# Shaping a minibinder against TRAF6

The target is human TNF receptor-associated factor 6 (TRAF6), an adaptor and ubiquitin ligase in immune signalling. The site is mostly strands and loops, with a short helix carrying an arginine. The 70-residue binder meets it with two helices and an extended segment between them.

Target sequence: MAAQQCNGIYIWKIGNFGMHLKCQEEEKPVVIHSPGFYTGKPGYKLCMRLHLQLPTAQRCANYISLFVHTMQGEYDSHLPWPFQGTIRLTILDQSEAPVRQNHEEIMDAKPELLAFQRPTIPRNPKGFGYVTFMHLEALRQRTFIKDDTLLVRCEVSTRFDLEHHHHHH

Starting binder: LAGLSNLELHERLRKRFPEEYLAESLYPSVFPFKGLSPEEILKRMKKMDKEVDKGFDKMIKKLEEEEAKE

A model of the two together, with the target as the first chain:
């Protein structure tokens, strides 16, 4: 399945996550990109990039890094640029109710940064996000990994959506 | 700040410097690893780790300077 239409919310399913963790423990690089996804119709095309920081890093050892990249999308000529909006990044707690505690961060776009300009190649080489999004040890404290799969949610609220009107549901 | 775990340190930095903690300026967003050996990839990641550490060390120094003014 190619780019998914998401109405501002996209969930990236990263299977075989145990294999990635083993690679990280063996000091092998883990850098993966999500499929491209649209924030709406019309909407921006984005993707996520995830790293597992090596155990030999000093300040960032054993962290999950998570970034968002703009991509060239079919609606770009009809969208405001630079990108302006709020991006919520979440690693989902997959435990059963009633007590789930997701790991999330909310970031506002900084229109002066290259990461938020309209990309001139298929994927913006500059991303925006967190080098130390979540420590790998935190994954063991809850059910973030279920059926060998990590779920990463990206929720986007843009200035375009706010100027249009309230969204149903 | 001495004696804090990395986890505790990052929690403090996020509270004190939320805008500076976000990375475009702290970490390169692109890893062009296609076609490289695993050994060369590891070498490049370790070099990048050192650059990221320098960025965090600057934030730590800034926090220490703010606390010293008290």

Every structure and outcome here reflects a computational prediction, not an experiment. Each mutant is built on the working design, meaning the best so far. Mutations come in groups, so individual contributions are inferences.

## The central strand and its neighbours

The first mutant has lysine in place of Leu22, phenylalanine in place of Ala23 and tyrosine in place of Val30. Leu22 lies against target Met107, Phe128 and Tyr130, Ala23 pairs backbones with target Gly129, and Val30 makes only glancing contact. Relative to the start, this set is likely to be highly beneficial for binding, and it becomes the working design. Phe23 adds contact with target Val131, while binder Ser25 and Tyr27 gain backbone hydrogen bonds, suggesting a better seated strand.

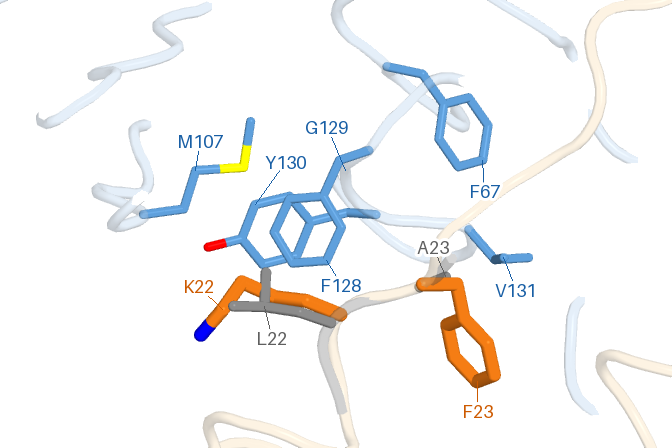
Lys22 and Phe23 near target Met107, Phe128 and Val131, with old side chains gray, new ones orange and target residues blue. These views use one predicted model apiece and draw its polar contacts as dashes; a bond that most other predictions lack is treated as absent in the text.

Next come glutamate in place of Arg14, leucine in place of Tyr21 and phenylalanine in place of Leu42. Arg14 forms a salt bridge with target Glu105, Tyr21 hydrogen-bonds to target Thr132, and Leu42 grazes target Pro29. Judged against the working design, they confer greatly diminished predicted binding. Phe42 reaches target Leu54, but Glu14 faces a like charge and Leu21 lacks the bonding hydroxyl, both plausible costs.

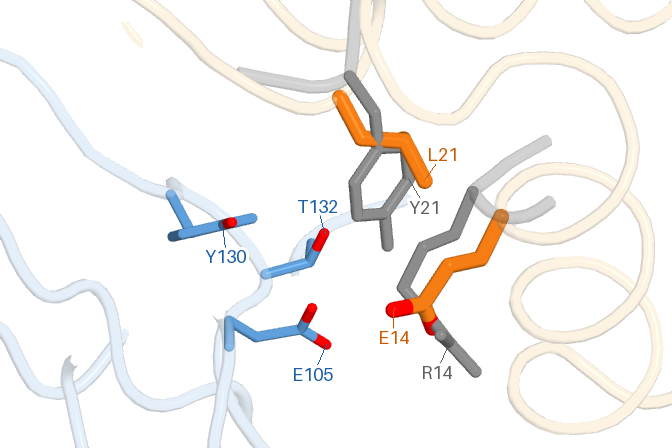
Leu21 and Glu14 with target Glu105, Tyr130 and Thr132.

Another mutant puts isoleucine in place of Glu24 and phenylalanine in place of Leu26. Glu24 hydrogen-bonds to the target backbone at Leu114 and Ala115, and Leu26 rests on target Pro125 and Lys126. When these enter the working design, predicted binding is sharply weakened. No reliable placement emerges, though isoleucine's side chain cannot supply those hydrogen bonds.

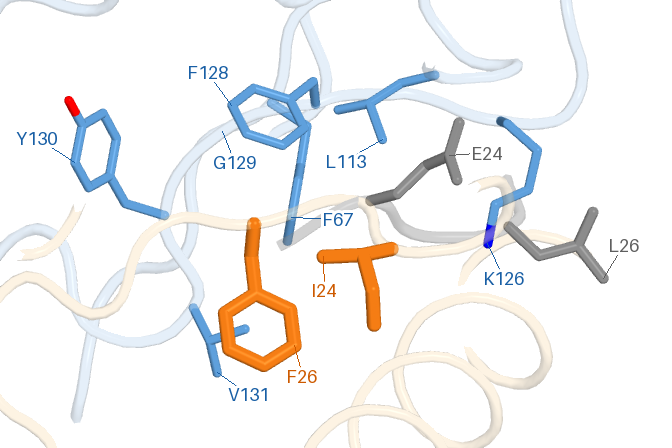
Ile24 and Phe26, with target residues including Leu113, Lys126 and Phe128.

Valine in place of Phe23, aspartate in place of Glu24 and glutamate in place of Ser25 alter residues touching target Val131, Ala115 and Arg49, respectively. The combination is likely to be very detrimental to binding relative to the working design. All three positions lose their hydrogen bonds, which suggests the strand slips out of position.

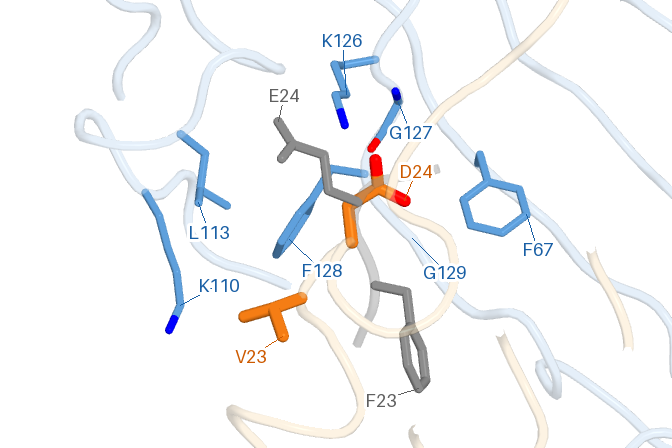
Asp24 and Val23, with target Leu113, Phe128 and Gly129.

## The helices and the strand between them

Phenylalanine in place of Leu7 and arginine in place of Phe56 change the residues lying against target His135 and Cys60. Compared with the working design, they confer much poorer predicted binding. The complex has no dependable geometry, but arginine would plausibly be unwelcome beside target Arg59.

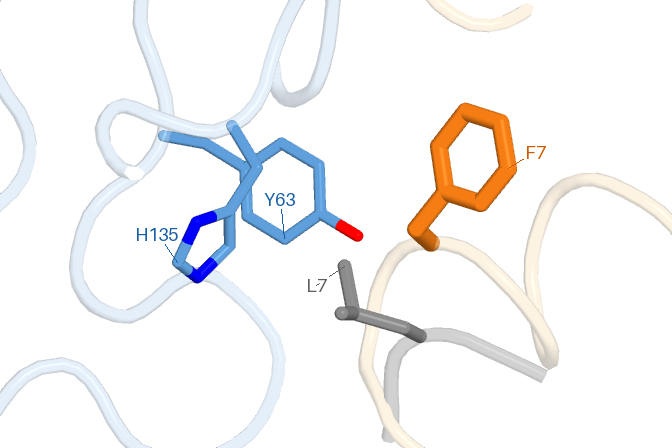
Phe7 overlaid on the earlier pose, with target Tyr63 and His135.

Now take lysine in place of Arg14, leucine in place of Ser25 and lysine in place of Met45. Arg14 pairs with target Glu105, Ser25 bonds to target Arg49 and Gly127 beside Phe67, and Met45 covers target Pro29 and Val31. With these introduced, predicted binding improves, giving a new working design. Lys14 keeps the salt bridge and Lys45 hydrogen-bonds to target Gln53. Leu25 retains the backbone bonds and may suit the aromatic Phe67 better than serine does.

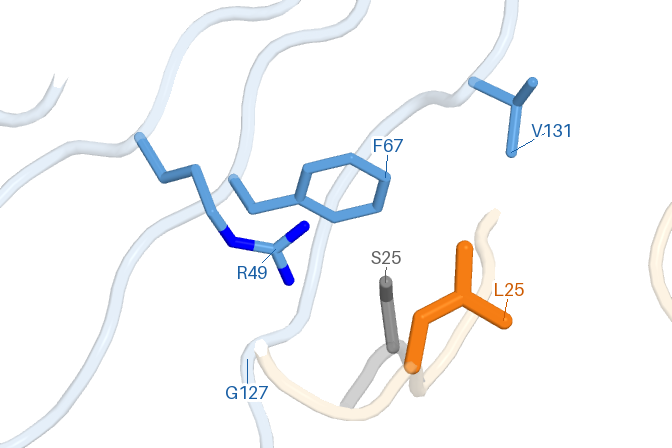
Leu25 among target Arg49, Phe67, Gly127 and Val131.

The next mutant carries leucine in place of Phe56 and alanine in place of Asp57. Phe56 nestles against target Arg59, Val131 and Thr132, and Asp57 forms a salt bridge with that arginine. The pair is likely to be far worse for binding than the working design. Leu56 reaches only Arg59 and Ala57 makes no lasting contact, so both lost packing and lost charge may matter.

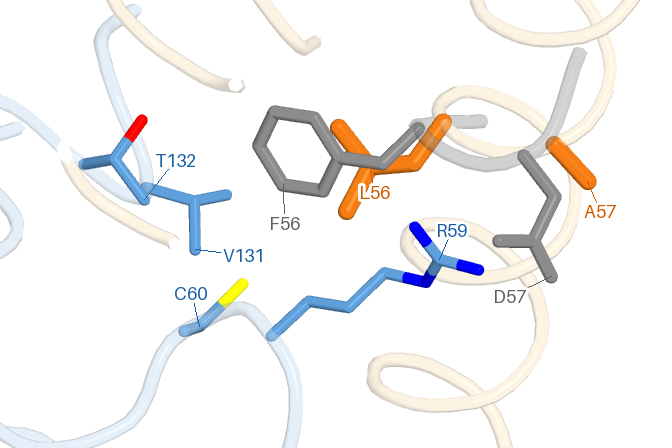
Leu56 and Ala57 with target Arg59, Cys60, Val131 and Thr132.

Glutamine in place of Lys14, phenylalanine in place of Leu26 and alanine in place of Asp49 follow. Lys14 pairs with target Glu105, Leu26 touches target Pro125 and Lys126, and Asp49 brushes target Gln53 and Ala57. Judged against the working design, they confer essentially no change in predicted binding and are not kept. Gln14 hydrogen-bonds to Glu105 and Phe26 keeps leucine's partners, so both positions appear to allow some variety.

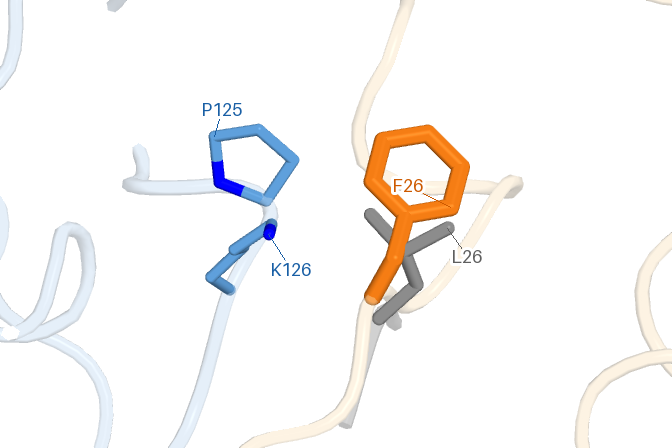
Phe26 beside target Pro125 and Lys126.

## Along the strand and its flanking loops

Here the mutations are tyrosine in place of Lys22, glutamate in place of Leu25 and histidine in place of Phe31. The old residues lie on the target's Met107 patch, its Phe67, and its Val31 and His33, respectively. Once these are added to the working design, predicted binding drops steeply. The binder's position is uncertain, though a carboxylate against Phe67 is a reasonable suspect.

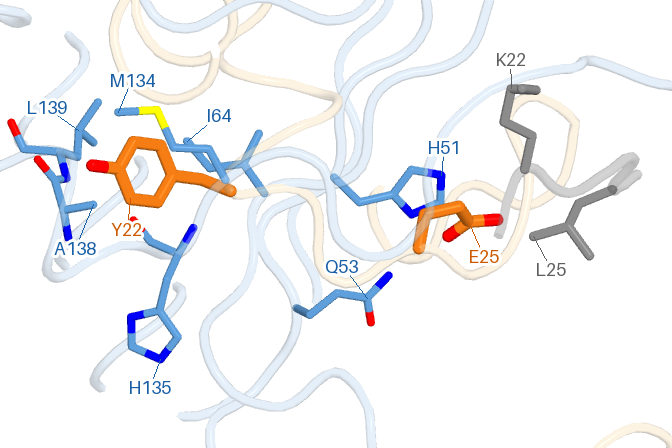
Tyr22 and Glu25 overlaid on the earlier pose, with target His51, Gln53 and His135.

Asparagine in place of Phe23 comes with aspartate in place of Glu24 and tyrosine in place of Phe33. Phe23 covers target Val131, Glu24 holds the target's Leu114–Ala115 loop and Lys126, and Phe33 skims target Pro29. Relative to the working design, this is likely to be severely detrimental to binding. There is no trustworthy arrangement to inspect, but shortening positions 23 and 24 may loosen the strand.

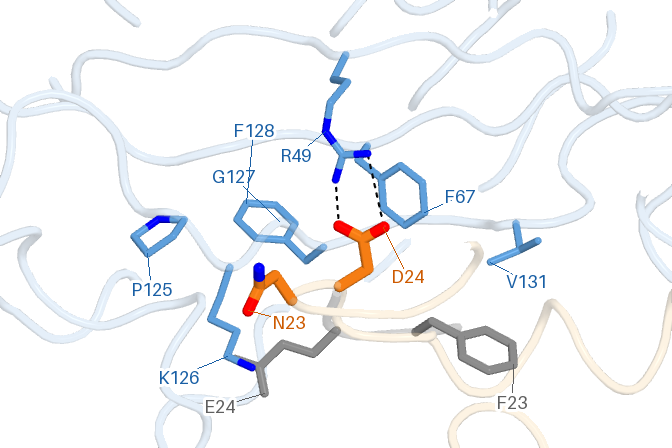
Asp24 and Asn23, with target Lys126, Phe128 and Val131.

Threonine in place of Leu7 and glutamate in place of Leu26 replace nonpolar contacts with target His135 and with target Pro125 and Lys126. Against the working design, they confer improved predicted binding, and both carry forward. Thr7 still touches His135, while Glu26 forms a salt bridge with Lys126, a plausible source of the gain.

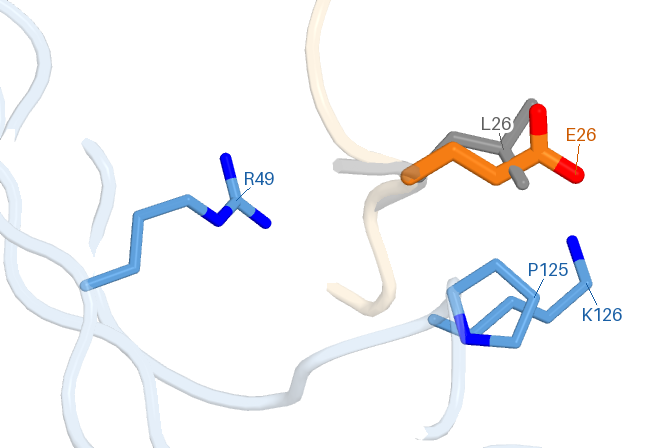
Glu26 with target Arg49, Pro125 and Lys126.

The following mutant has lysine in place of Glu26, histidine in place of Tyr30 and arginine in place of Phe56. Glu26 pairs with target Lys126, Tyr30 touches target Pro29, and Phe56 sits between target Arg59 and Val131. When they are introduced into the working design, predicted binding is greatly weakened. No clear binding mode appears, perhaps because the added positive charges face positive target residues.

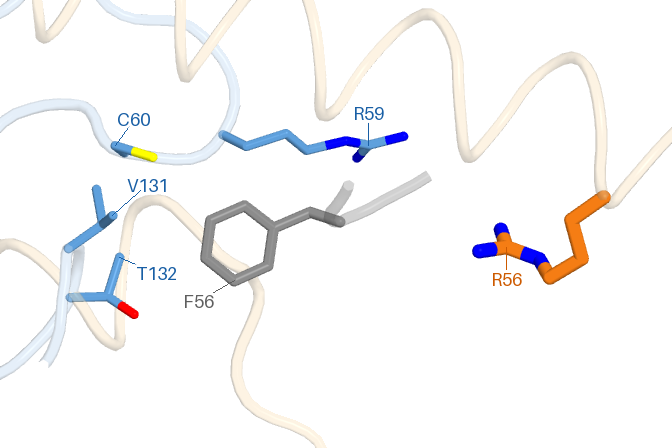
Arg56 overlaid on the earlier pose, with target Arg59, Cys60, Val131 and Thr132.

Consider methionine in place of Glu19, tyrosine in place of Phe31 and glutamate in place of Asp49. Glu19 makes a salt bridge and a backbone hydrogen bond with target Lys110, Phe31 contacts target Val31 and His33, and Asp49 meets target Ala57. This mutant is expected to bind far less well than the working design. Tyr31 and Glu49 keep those partners, but Met19 loses both polar links and binder Glu26 loses its salt bridge, which may explain the drop.

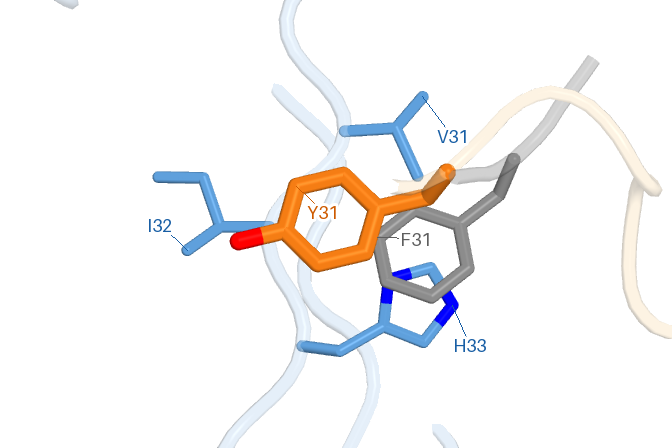
Tyr31 with target Val31, Ile32 and His33, the old binder overlaid on the new pose.

Glutamine in place of Asn6 accompanies aspartate in place of Glu24. Both originals bond to target backbone, Asn6 at Arg59 and Glu24 at Leu114 and Ala115. Judged against the working design, the pair confers diminished predicted binding. Gln6 gains hydrogen bonds, whereas Asp24 loses those to the loop, probably because it is one methylene too short.

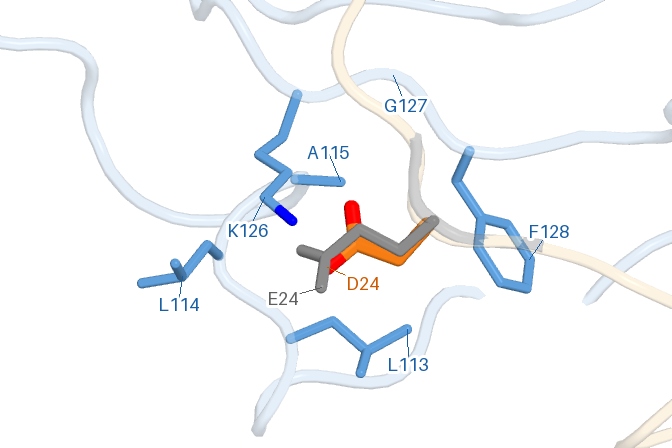
Asp24 with target Leu113, Leu114, Ala115 and Lys126.

## The second helix and the extended segment

Leucine in place of Thr7 and leucine in place of Lys22 restore starting residues, alongside threonine in place of Lys45. The outgoing residues touch the target's His135, its Met107 patch, and its Gln53 and Leu54, respectively. With these in the working design, predicted binding is weakened. The leucines keep similar contacts, while Thr45 has no consistent partner, so its shorter reach may contribute.

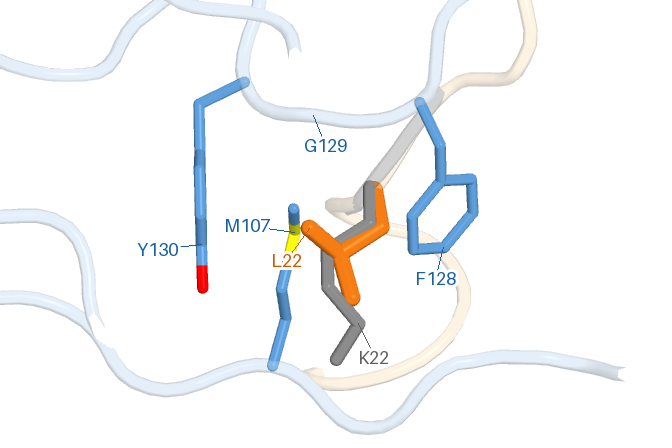
Leu22 with target Met107, Phe128, Gly129 and Tyr130.

Glutamine in place of Glu19, aspartate in place of Leu25 and glutamate in place of Asp53 affect contacts with target Lys110, Phe67 and Arg59, respectively. Relative to the working design, they are likely to be strongly detrimental to binding. The contacts cannot be read reliably, but the result matches the other mutants with an acid at position 25.

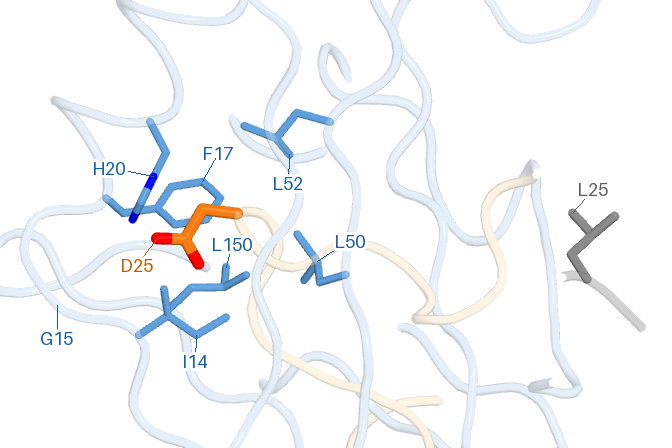
Asp25 overlaid on the earlier pose, with target Phe17, Leu50 and Leu52.

Another mutant combines aspartate in place of Tyr27, methionine in place of Lys45 and asparagine in place of Asp49. Tyr27 hydrogen-bonds to target His33 and Arg123, Lys45 to target Gln53, and Asp49 touches target Ala57. Compared with the working design, they confer improved predicted binding and are kept. Asp27 retains the His33 bond and forms a salt bridge with Arg123, Met45 returns to target Pro29 and Val31, and Asn49 takes over the Gln53 bond. These gains seem to outweigh the loss of binder Glu26's salt bridge.

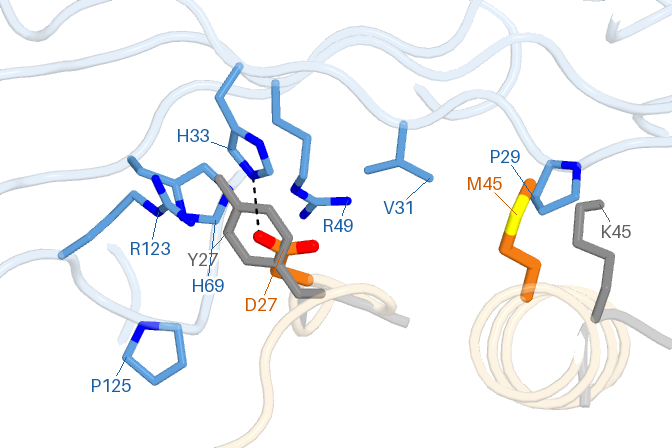
Asp27 and Met45 with target Pro29, Val31, His33 and Arg123.

## The whole interface

That mutant is the best overall, with a confidently modelled interface and far better predicted binding than the start.

Final binder: LAGLSNTELHERLKKRFPEEYKFELEDPSYFPFKGLSPEEILKRMKKMNKEVDKGFDKMIKKLEEEEAKE

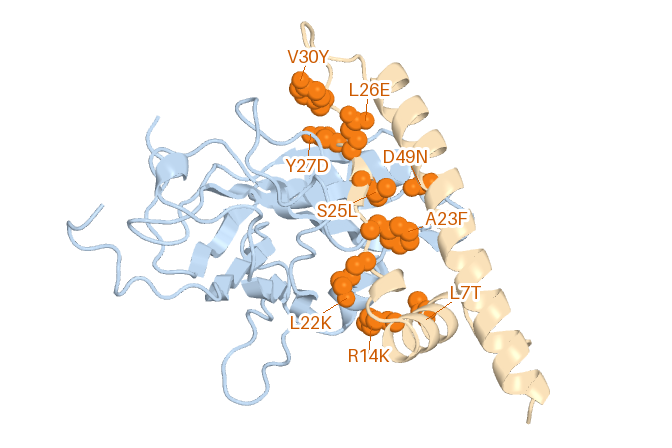
The final complex, with the target pale blue, the binder pale orange and side chains that differ from the start as orange spheres.

The predictions favor an extended binder segment whose backbone pairs with target Pro125, Gly127 and Gly129. Along it, they favor phenylalanine at 23 over target Val131, glutamate at 24 to reach the target's Leu114–Ala115 backbone, and leucine at 25 against target Phe67. Acids at binder positions 19, 26 and 27 suit target Lys110, Lys126 and Arg123, although the Lys126 salt bridge does not persist.

On the helices, the preferred designs have a positive residue at 14 facing target Glu105 (glutamine also appears tolerated), a long side chain at 45, and phenylalanine at 56 with aspartate at 57 against target Arg59. With the caveat that no mutation is tested alone, the predictions argue against acids at 14 or 25, positive charges at 26 or 56, removing the charge at 19, and shortening Glu24.